An antibody Fv against a Bacteroidota HTH LytTR-type domain-containing protein

The binder covers a surface of strands and adjoining loops on this LytTR-type target, where aromatic and aliphatic side chains lie among charged groups and exposed backbone.

Target sequence: MNAYLFIHYDRKFIRIRLDEILYVFAEGQRSKIVTGNATYLPHLQIGKLEKCLPPDHFLRINRSTIVPLDKITWFTKEEVSVNGQVIGIGGRYLDDLKGRICLPMFCAELK

Starting Fv: VH: QVQLVESGGGLVKPGGSLRLSCAASGFTFDEYQMTWIRQAPGQGLEWVSYISRGGGRTYYADSVKGRFTISRDNAKNSLFLQMNSLRVEDTAVYYCARNGHINSLDVWGQGTTVTVSS VL: DIQMTQSPSSLSASVGDRVTITCRASQSIYHNLNWYQQKPGKAPKLLIYAADSLQSGVPSRFSGSGSGTDFTLTISSLQPEDFATYYCQQTNTSPFTTFGQGTRLEIK

Backbone model:
Amino acid sequence: MNAYLFIHYDRKFIRIRLDEILYVFAEGQRSKIVTGNATYLPHLQIGKLEKCLPPDHFLRINRSTIVPLDKITWFTKEEVSVNGQVIGIGGRYLDDLKGRICLPMFCAELK
Amino acid sequence: QVQLVESGGGLVKPGGSLRLSCAASGFTFDEYQMTWIRQAPGQGLEWVSYISRGGGRTYYADSVKGRFTISRDNAKNSLFLQMNSLRVEDTAVYYCARNGHINSLDVWGQGTTVTVSS
Amino acid sequence: DIQMTQSPSSLSASVGDRVTITCRASQSIYHNLNWYQQKPGKAPKLLIYAADSLQSGVPSRFSGSGSGTDFTLTISSLQPEDFATYYCQQTNTSPFTTFGQGTRLEIK
């Protein structure tokens, strides 16, 4: 399945390929979508944008940041490494991460 | 108002110790990683140390590793830098800073001055 | 280690001028670059994060651009309060991070 998102930006609906997204973060009432080639700043709060992203590929890790799951290399109860950069996990977001990643200790909780 | 206030700087002889403190207010301190940055007189900015929001992970610049220890007390909204075996080249203004979006340093204290001199 | 080189080391400009300061990374850092302003005797202030995102409360005459190795901070119309030293910072290897050596901007 080709995965993409349409956003309203610069008076247009622009297609963004989900596999090109490096991270998303809150910027006031807008969300900044960063790709390898460009950045986009739709007028959409991060919580609403989160609902438009497939939950099996993207995870909100704190109140201001969404990351692609396939770019996480390691995590702890406090931090996640994304593309070599360490970013903090908000406390209530850690349970969501554990629930989406199948590990020997977490696999019994996946349904 | 979001605010960071450093204290504990002063004059110390080489080989001595100082403990810097940083008091945070106006935000939920235990939700943020914190960073120490220093600036020697007339020089640029140098990263010193970083601590995760709960304190479980710490990182240091090579120049201070083994001599400096970063810590935090989230109940007291406080960040600390224990500086041991101080050297003349540690002379600087020390800033505490909050890690914002993608590790940008979006809030800074006013700095505290450390002078290491014979 | 990633080296960050700013150009120029200093410059003078008149109020109203368009000012451009550059920062070059020794290897690709993608968009992981921030810009700070520091006035004499004061702490640095974040201007731009993630190469081109304007920090809340920063005047719109400031803008950032670039990706990979070459980055630019632009002040579209210089104001008297913009007299300061400007630093870039790479965060591609955070928590290990590197600042440029700074660019001092003087008003003529």

H: and L: mark the binder's heavy and light chains, each numbered sequentially, and target residues have no prefix. All structures and binding changes here are computed predictions, not observations. Each step is compared with the template, the best design so far.

1. What does L:S53->K/L:P95->R do to complex formation? It is predicted to disfavour it. In CDR-L2, L:S53 hydrogen-bonds to E27 and K32, while L:P95 in CDR-L3 rests against V86. The variant cannot be placed reliably. A lysine beside K32 may be repelled, but either substitution could be responsible, and neither is kept.

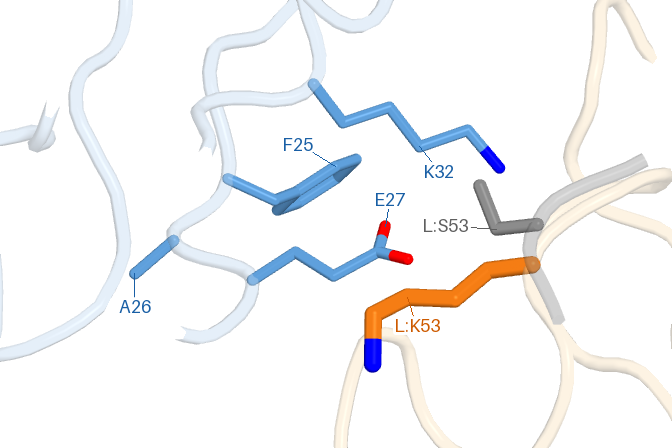
L:S53->K near F25, E27 and K32, with the old side chain gray, the new one orange and target residues blue. Dashes in these pictures mark polar contacts in a single prediction; the discussion ignores those that don't recur across predictions.

2. Is H:G54->E/L:D52->Q bad news for binding? No, it is predicted to be good news, and the pair enters the template. L:D52 has a salt bridge with K32 and a hydrogen bond to T39. Glutamine gives up the bridge, keeps the T39 bond, lies against N37 and A38, and bonds to the backbone of T35 and A38. In CDR-H2, H:E54 retains glycine's backbone bond to E78 and leans against that residue despite their like charges. This step alone cannot divide the credit.

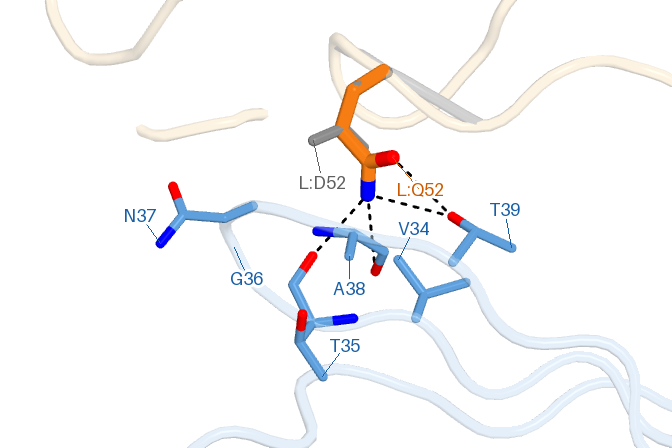
L:D52->Q beside T35, N37, A38 and T39, with the old binder laid onto the new pose.

3. Is L:T91->A a help, a hindrance or neither? A large hindrance, the model predicts, so threonine stays. This CDR-L3 residue hydrogen-bonds to Q85, and with alanine no dependable pose emerges. The missing hydroxyl is a likely cause.

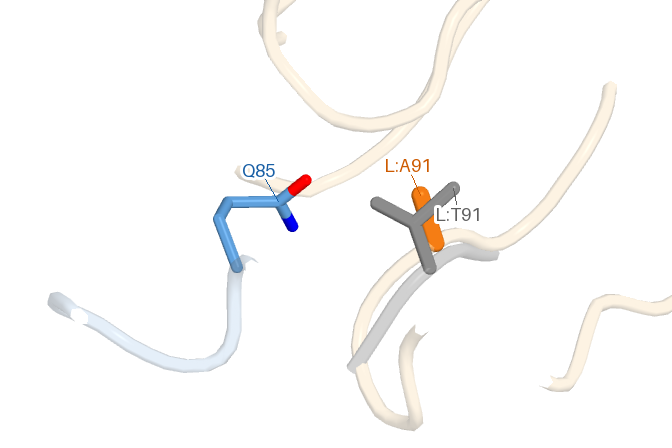
L:T91->A beside Q85.

4. Will H:I102->E/L:S56->G let the binder engage more strongly? No, far less strongly by prediction, and the pair is dropped. H:I102 in CDR-H3 nestles among Y23, F25, Q85 and I87, whereas L:S56 only grazes E27. The variant's placement is uncertain. Burying a carboxylate in that largely hydrophobic patch is the likelier problem, though it is not tested alone.

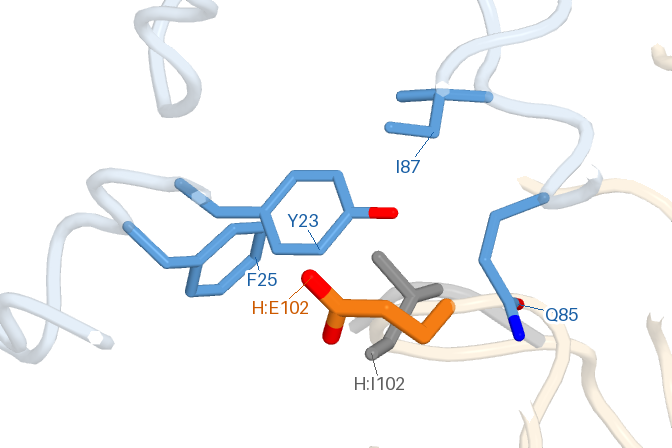
H:I102->E among Y23, F25, Q85 and I87.

5. What is the expected outcome of H:N103->S? Probably improved binding, and serine joins the template. The CDR-H3 asparagine bonds to Q85 and the backbone of V86, while serine holds Q85 through its own backbone. The contacts do not explain the gain, although a smaller residue may fit more easily.

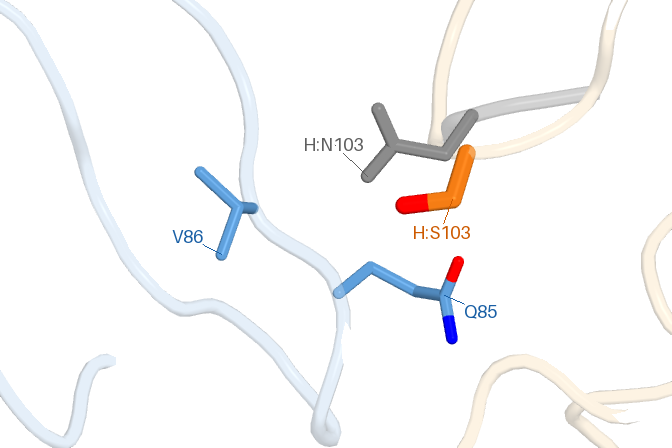
H:N103->S beside Q85 and V86.

6. Should the L:S53->D variant bind worse than the template? Yes, it is predicted to bind far worse and is set aside. In this template L:S53 touches T39 and hydrogen-bonds to it. Aspartate leaves the model without a trustworthy complex, perhaps because a charge is hard to accommodate so close to the target.

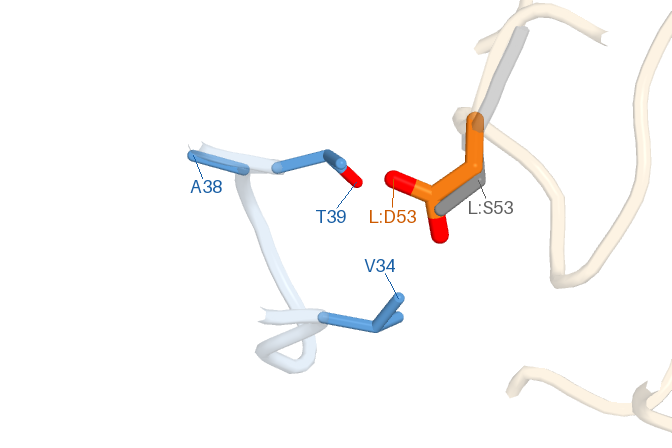
L:S53->D near V34, A38 and T39, with the variant laid onto the earlier design's pose.

7. How does H:G56->N/H:S103->Q affect complex formation? It is predicted to disfavour it strongly, so the template stands. Both original residues bond through their backbones, H:G56 to E78 and H:S103 to Q85. Larger side chains could crowd either contact, but with the new pose unresolved we cannot say which.

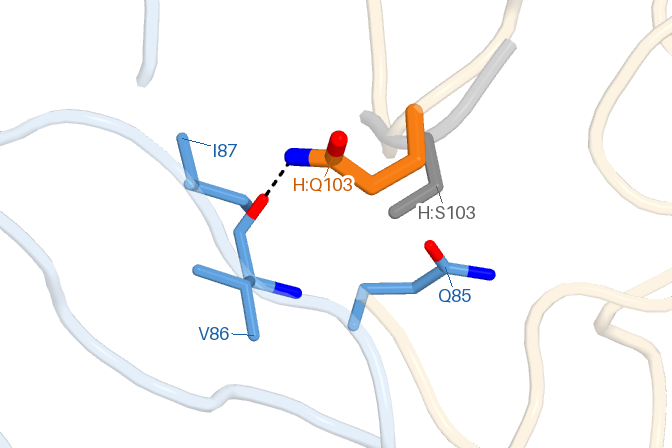
H:S103->Q near Q85, V86 and I87.

8. Is H:E31->Q bad news? Yes, very bad news for predicted binding, and glutamate stays. In CDR-H1 it forms a salt bridge with R63, whereas glutamine finds no lasting partner. Contacts elsewhere with G88, E78 and Q85 also disappear. Because the two side chains are similar in size, the charge is probably what matters.

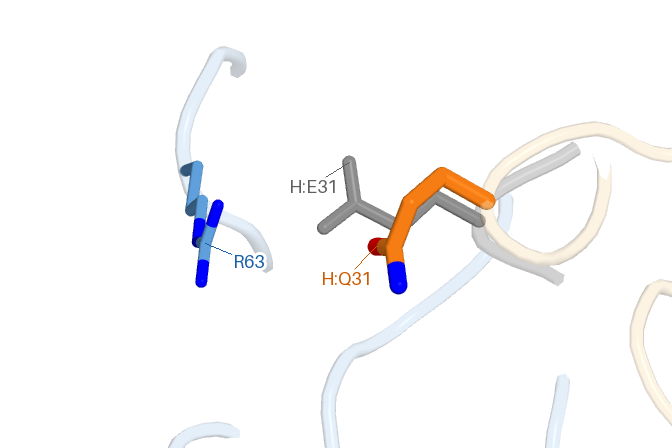
H:E31->Q near R63.

9. What is the verdict on H:S52->K/L:N32->R? A severe hindrance in the prediction, and neither is retained. H:S52 sits against E78 and E79, hydrogen-bonding to E78. In CDR-L1, L:N32 bonds to Q85 and the backbone of N83. No convincing pose is found for the variant. Lysine might seem to suit the acidic pair, but either long side chain could overfill its site.

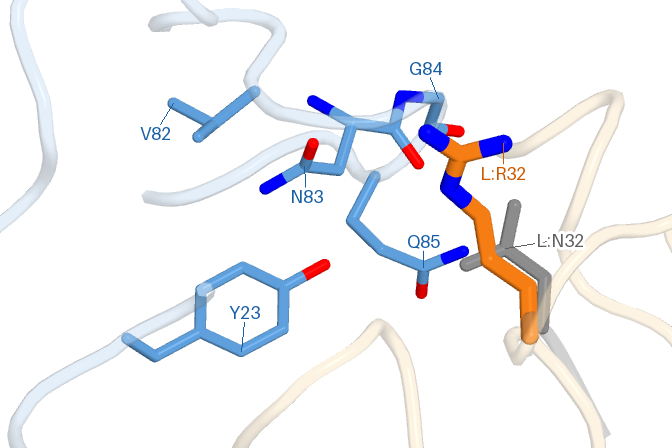
L:N32->R near Y23, N83 and Q85, with the variant laid onto the earlier design's pose.

10. Will H:E54->Y make the binder engage more strongly? No, about as strongly, the model suggests, so glutamate remains. Tyrosine keeps the backbone bond and close contact with E78 while removing the like-charge pairing. The backbone bond may count for more here than the side chain's identity.

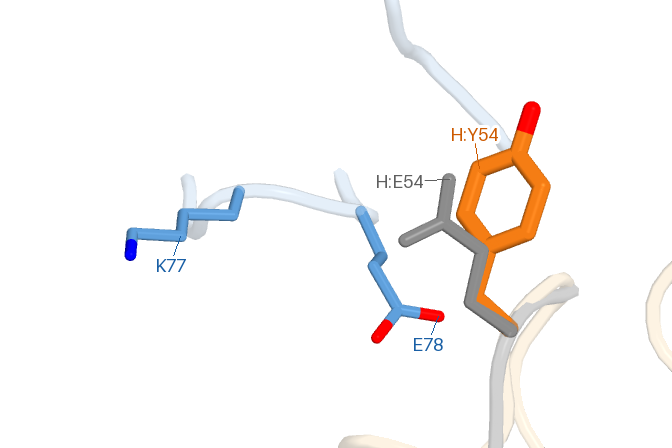
H:E54->Y beside K77 and E78.

11. What should we expect from L:S53->A? Probably improved binding, and alanine is carried forward. Serine's contact and hydrogen bond with T39 give way to a methyl group against V34. Together with the aspartate result, this suggests a site that prefers something small and nonpolar.

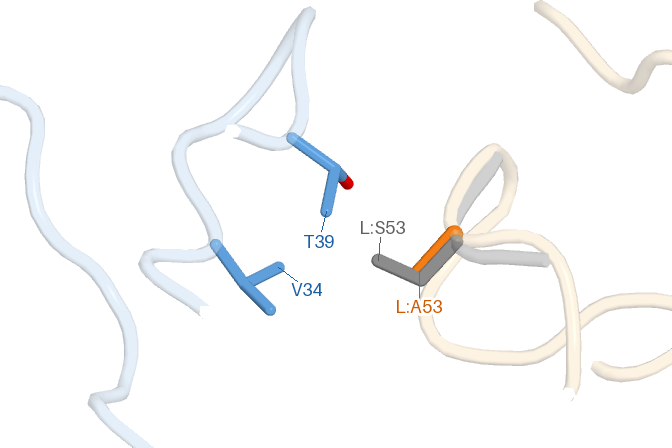
L:S53->A near V34 and T39.

12. Should L:Q52->D bind worse than the template? Yes, far worse in the prediction, so glutamine stays. Aspartate keeps the T39 bond but loses the backbone bonds to T35 and A38 and the contact with N37 and A38. Its earlier salt bridge with K32 does not return. This reversal isolates glutamine's value, which probably lies in its longer reach and its ability to donate hydrogen bonds.

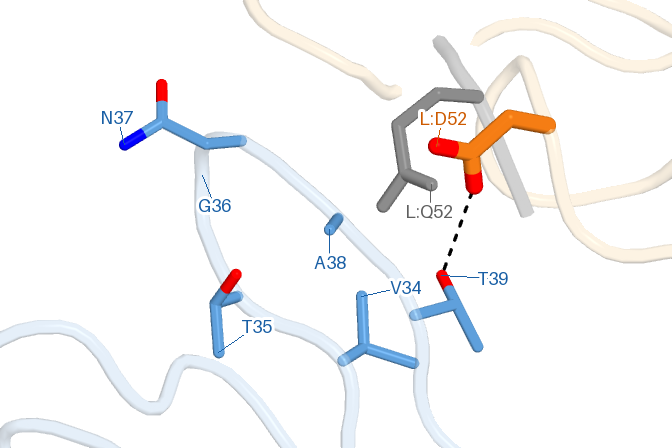
L:Q52->D beside T35, N37, A38 and T39.

13. What does H:S52->I/H:R53->Y mean for complex formation? It is predicted to be heavily disfavoured, and both are discarded. Isoleucine still touches E78 and E79 but cannot make serine's hydrogen bond. Tyrosine trades arginine's backbone bond to E78 for contact with I89 and a bond to its backbone. H:Y50 also loses its bond to E79, and H:E54 its hold on E78, although H:Y59 gains a bond to E79. The pair seems to loosen CDR-H2's grip on these acids.

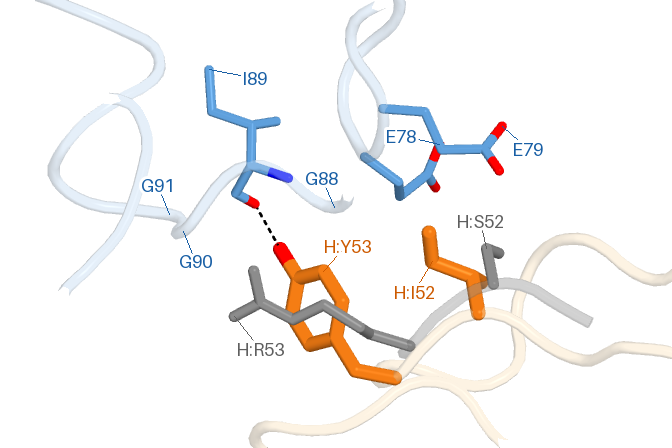
H:S52->I/H:R53->Y near E78, E79, G88 and I89.

14. Is L:Y49->E bad news? Yes, predicted binding falls sharply, and tyrosine is kept. This framework residue lies against F25 and hydrogen-bonds to K32. Glutamate makes a salt bridge with K32 but abandons F25, and the ion pair apparently cannot make up for the aromatic contact.

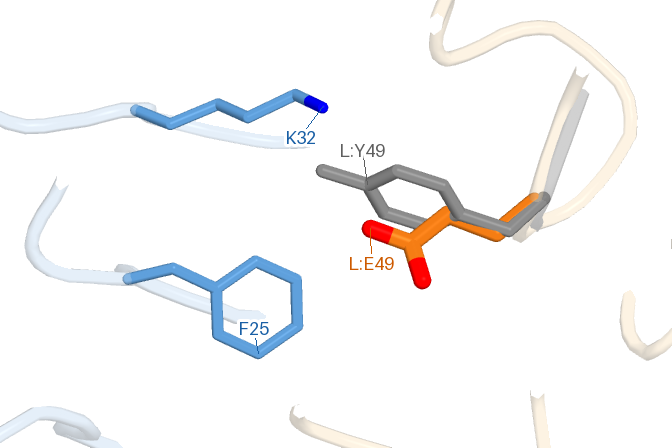
L:Y49->E beside F25 and K32.

15. Does H:R53->L help, hinder or do neither? It is predicted to help and becomes part of the template. Arginine's only steady contact is its backbone bond to E78. Leucine preserves that bond, unlike tyrosine in step 13, and also settles against G88. The added nonpolar contact plausibly explains the gain.

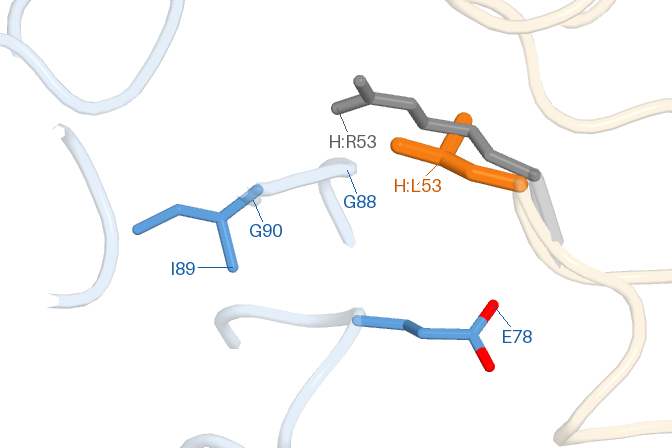
H:R53->L near E78, G88 and I89.

16. Will H:Q33->T/L:T91->Y let the binder engage more strongly? No, less strongly by prediction, and the template is unchanged. H:Q33 in CDR-H1 bonds to the backbone of V86, whereas the shorter threonine merely brushes G88. Tyrosine touches Q85 but loses both the backbone and side-chain bonds that L:T91 makes to it. New contacts elsewhere with I89, T76 and G84 apparently fail to compensate, and the blame cannot be divided.

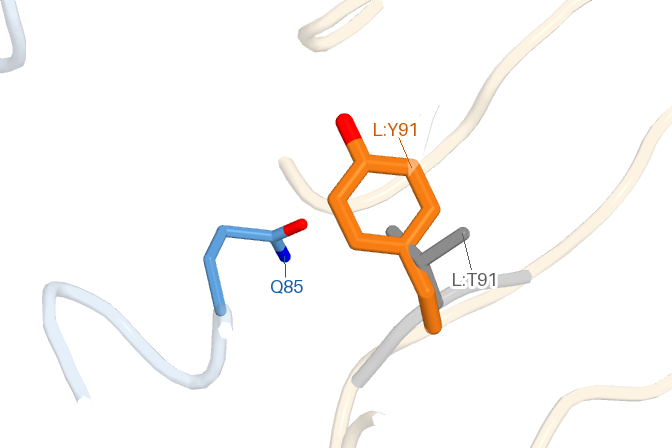
L:T91->Y beside Q85.

The best design carries H:R53->L/H:G54->E/H:N103->S/L:D52->Q/L:S53->A. It has a confidently modelled interface and is predicted to bind far better than the start.

Final Fv: VH: QVQLVESGGGLVKPGGSLRLSCAASGFTFDEYQMTWIRQAPGQGLEWVSYISLEGGRTYYADSVKGRFTISRDNAKNSLFLQMNSLRVEDTAVYYCARNGHISSLDVWGQGTTVTVSS VL: DIQMTQSPSSLSASVGDRVTITCRASQSIYHNLNWYQQKPGKAPKLLIYAAQALQSGVPSRFSGSGSGTDFTLTISSLQPEDFATYYCQQTNTSPFTTFGQGTRLEIK

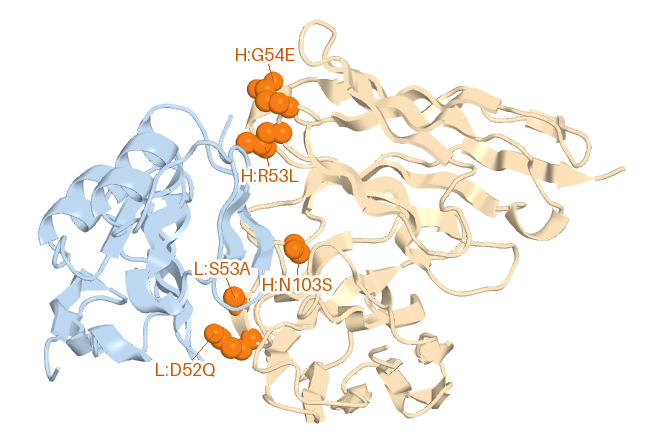
The whole final complex, with the target pale blue, the binder pale orange and side chains that differ from the start as orange spheres.

What does this target want? The predictions favour an acid at H:31 facing R63, a hydrophobic H:102 against Y23, F25 and I87, and an aromatic L:49 beside F25. Around Q85 and V86 they favour neutral hydrogen-bonding residues: H:Q33, H:S103, L:N32 and L:T91. Glutamine at L:52 reaches the backbone of T35 and A38, and alanine at L:53 suits V34.

At E78 and E79, the favoured designs keep the CDR-H2 backbone bonds, the hydroxyls of H:Y50 and H:S52, and the salt bridge from H:R57. Leucine suits H:53, while H:54 accepts glutamate or tyrosine.

The predictions argue against neutralising H:31, removing the L:91 hydroxyl, or putting acids at L:49, L:52 or L:53. With less certainty, since these substitutions come in pairs, they also discourage charge at H:102 and extra bulk at H:52, H:56, H:103 or L:32.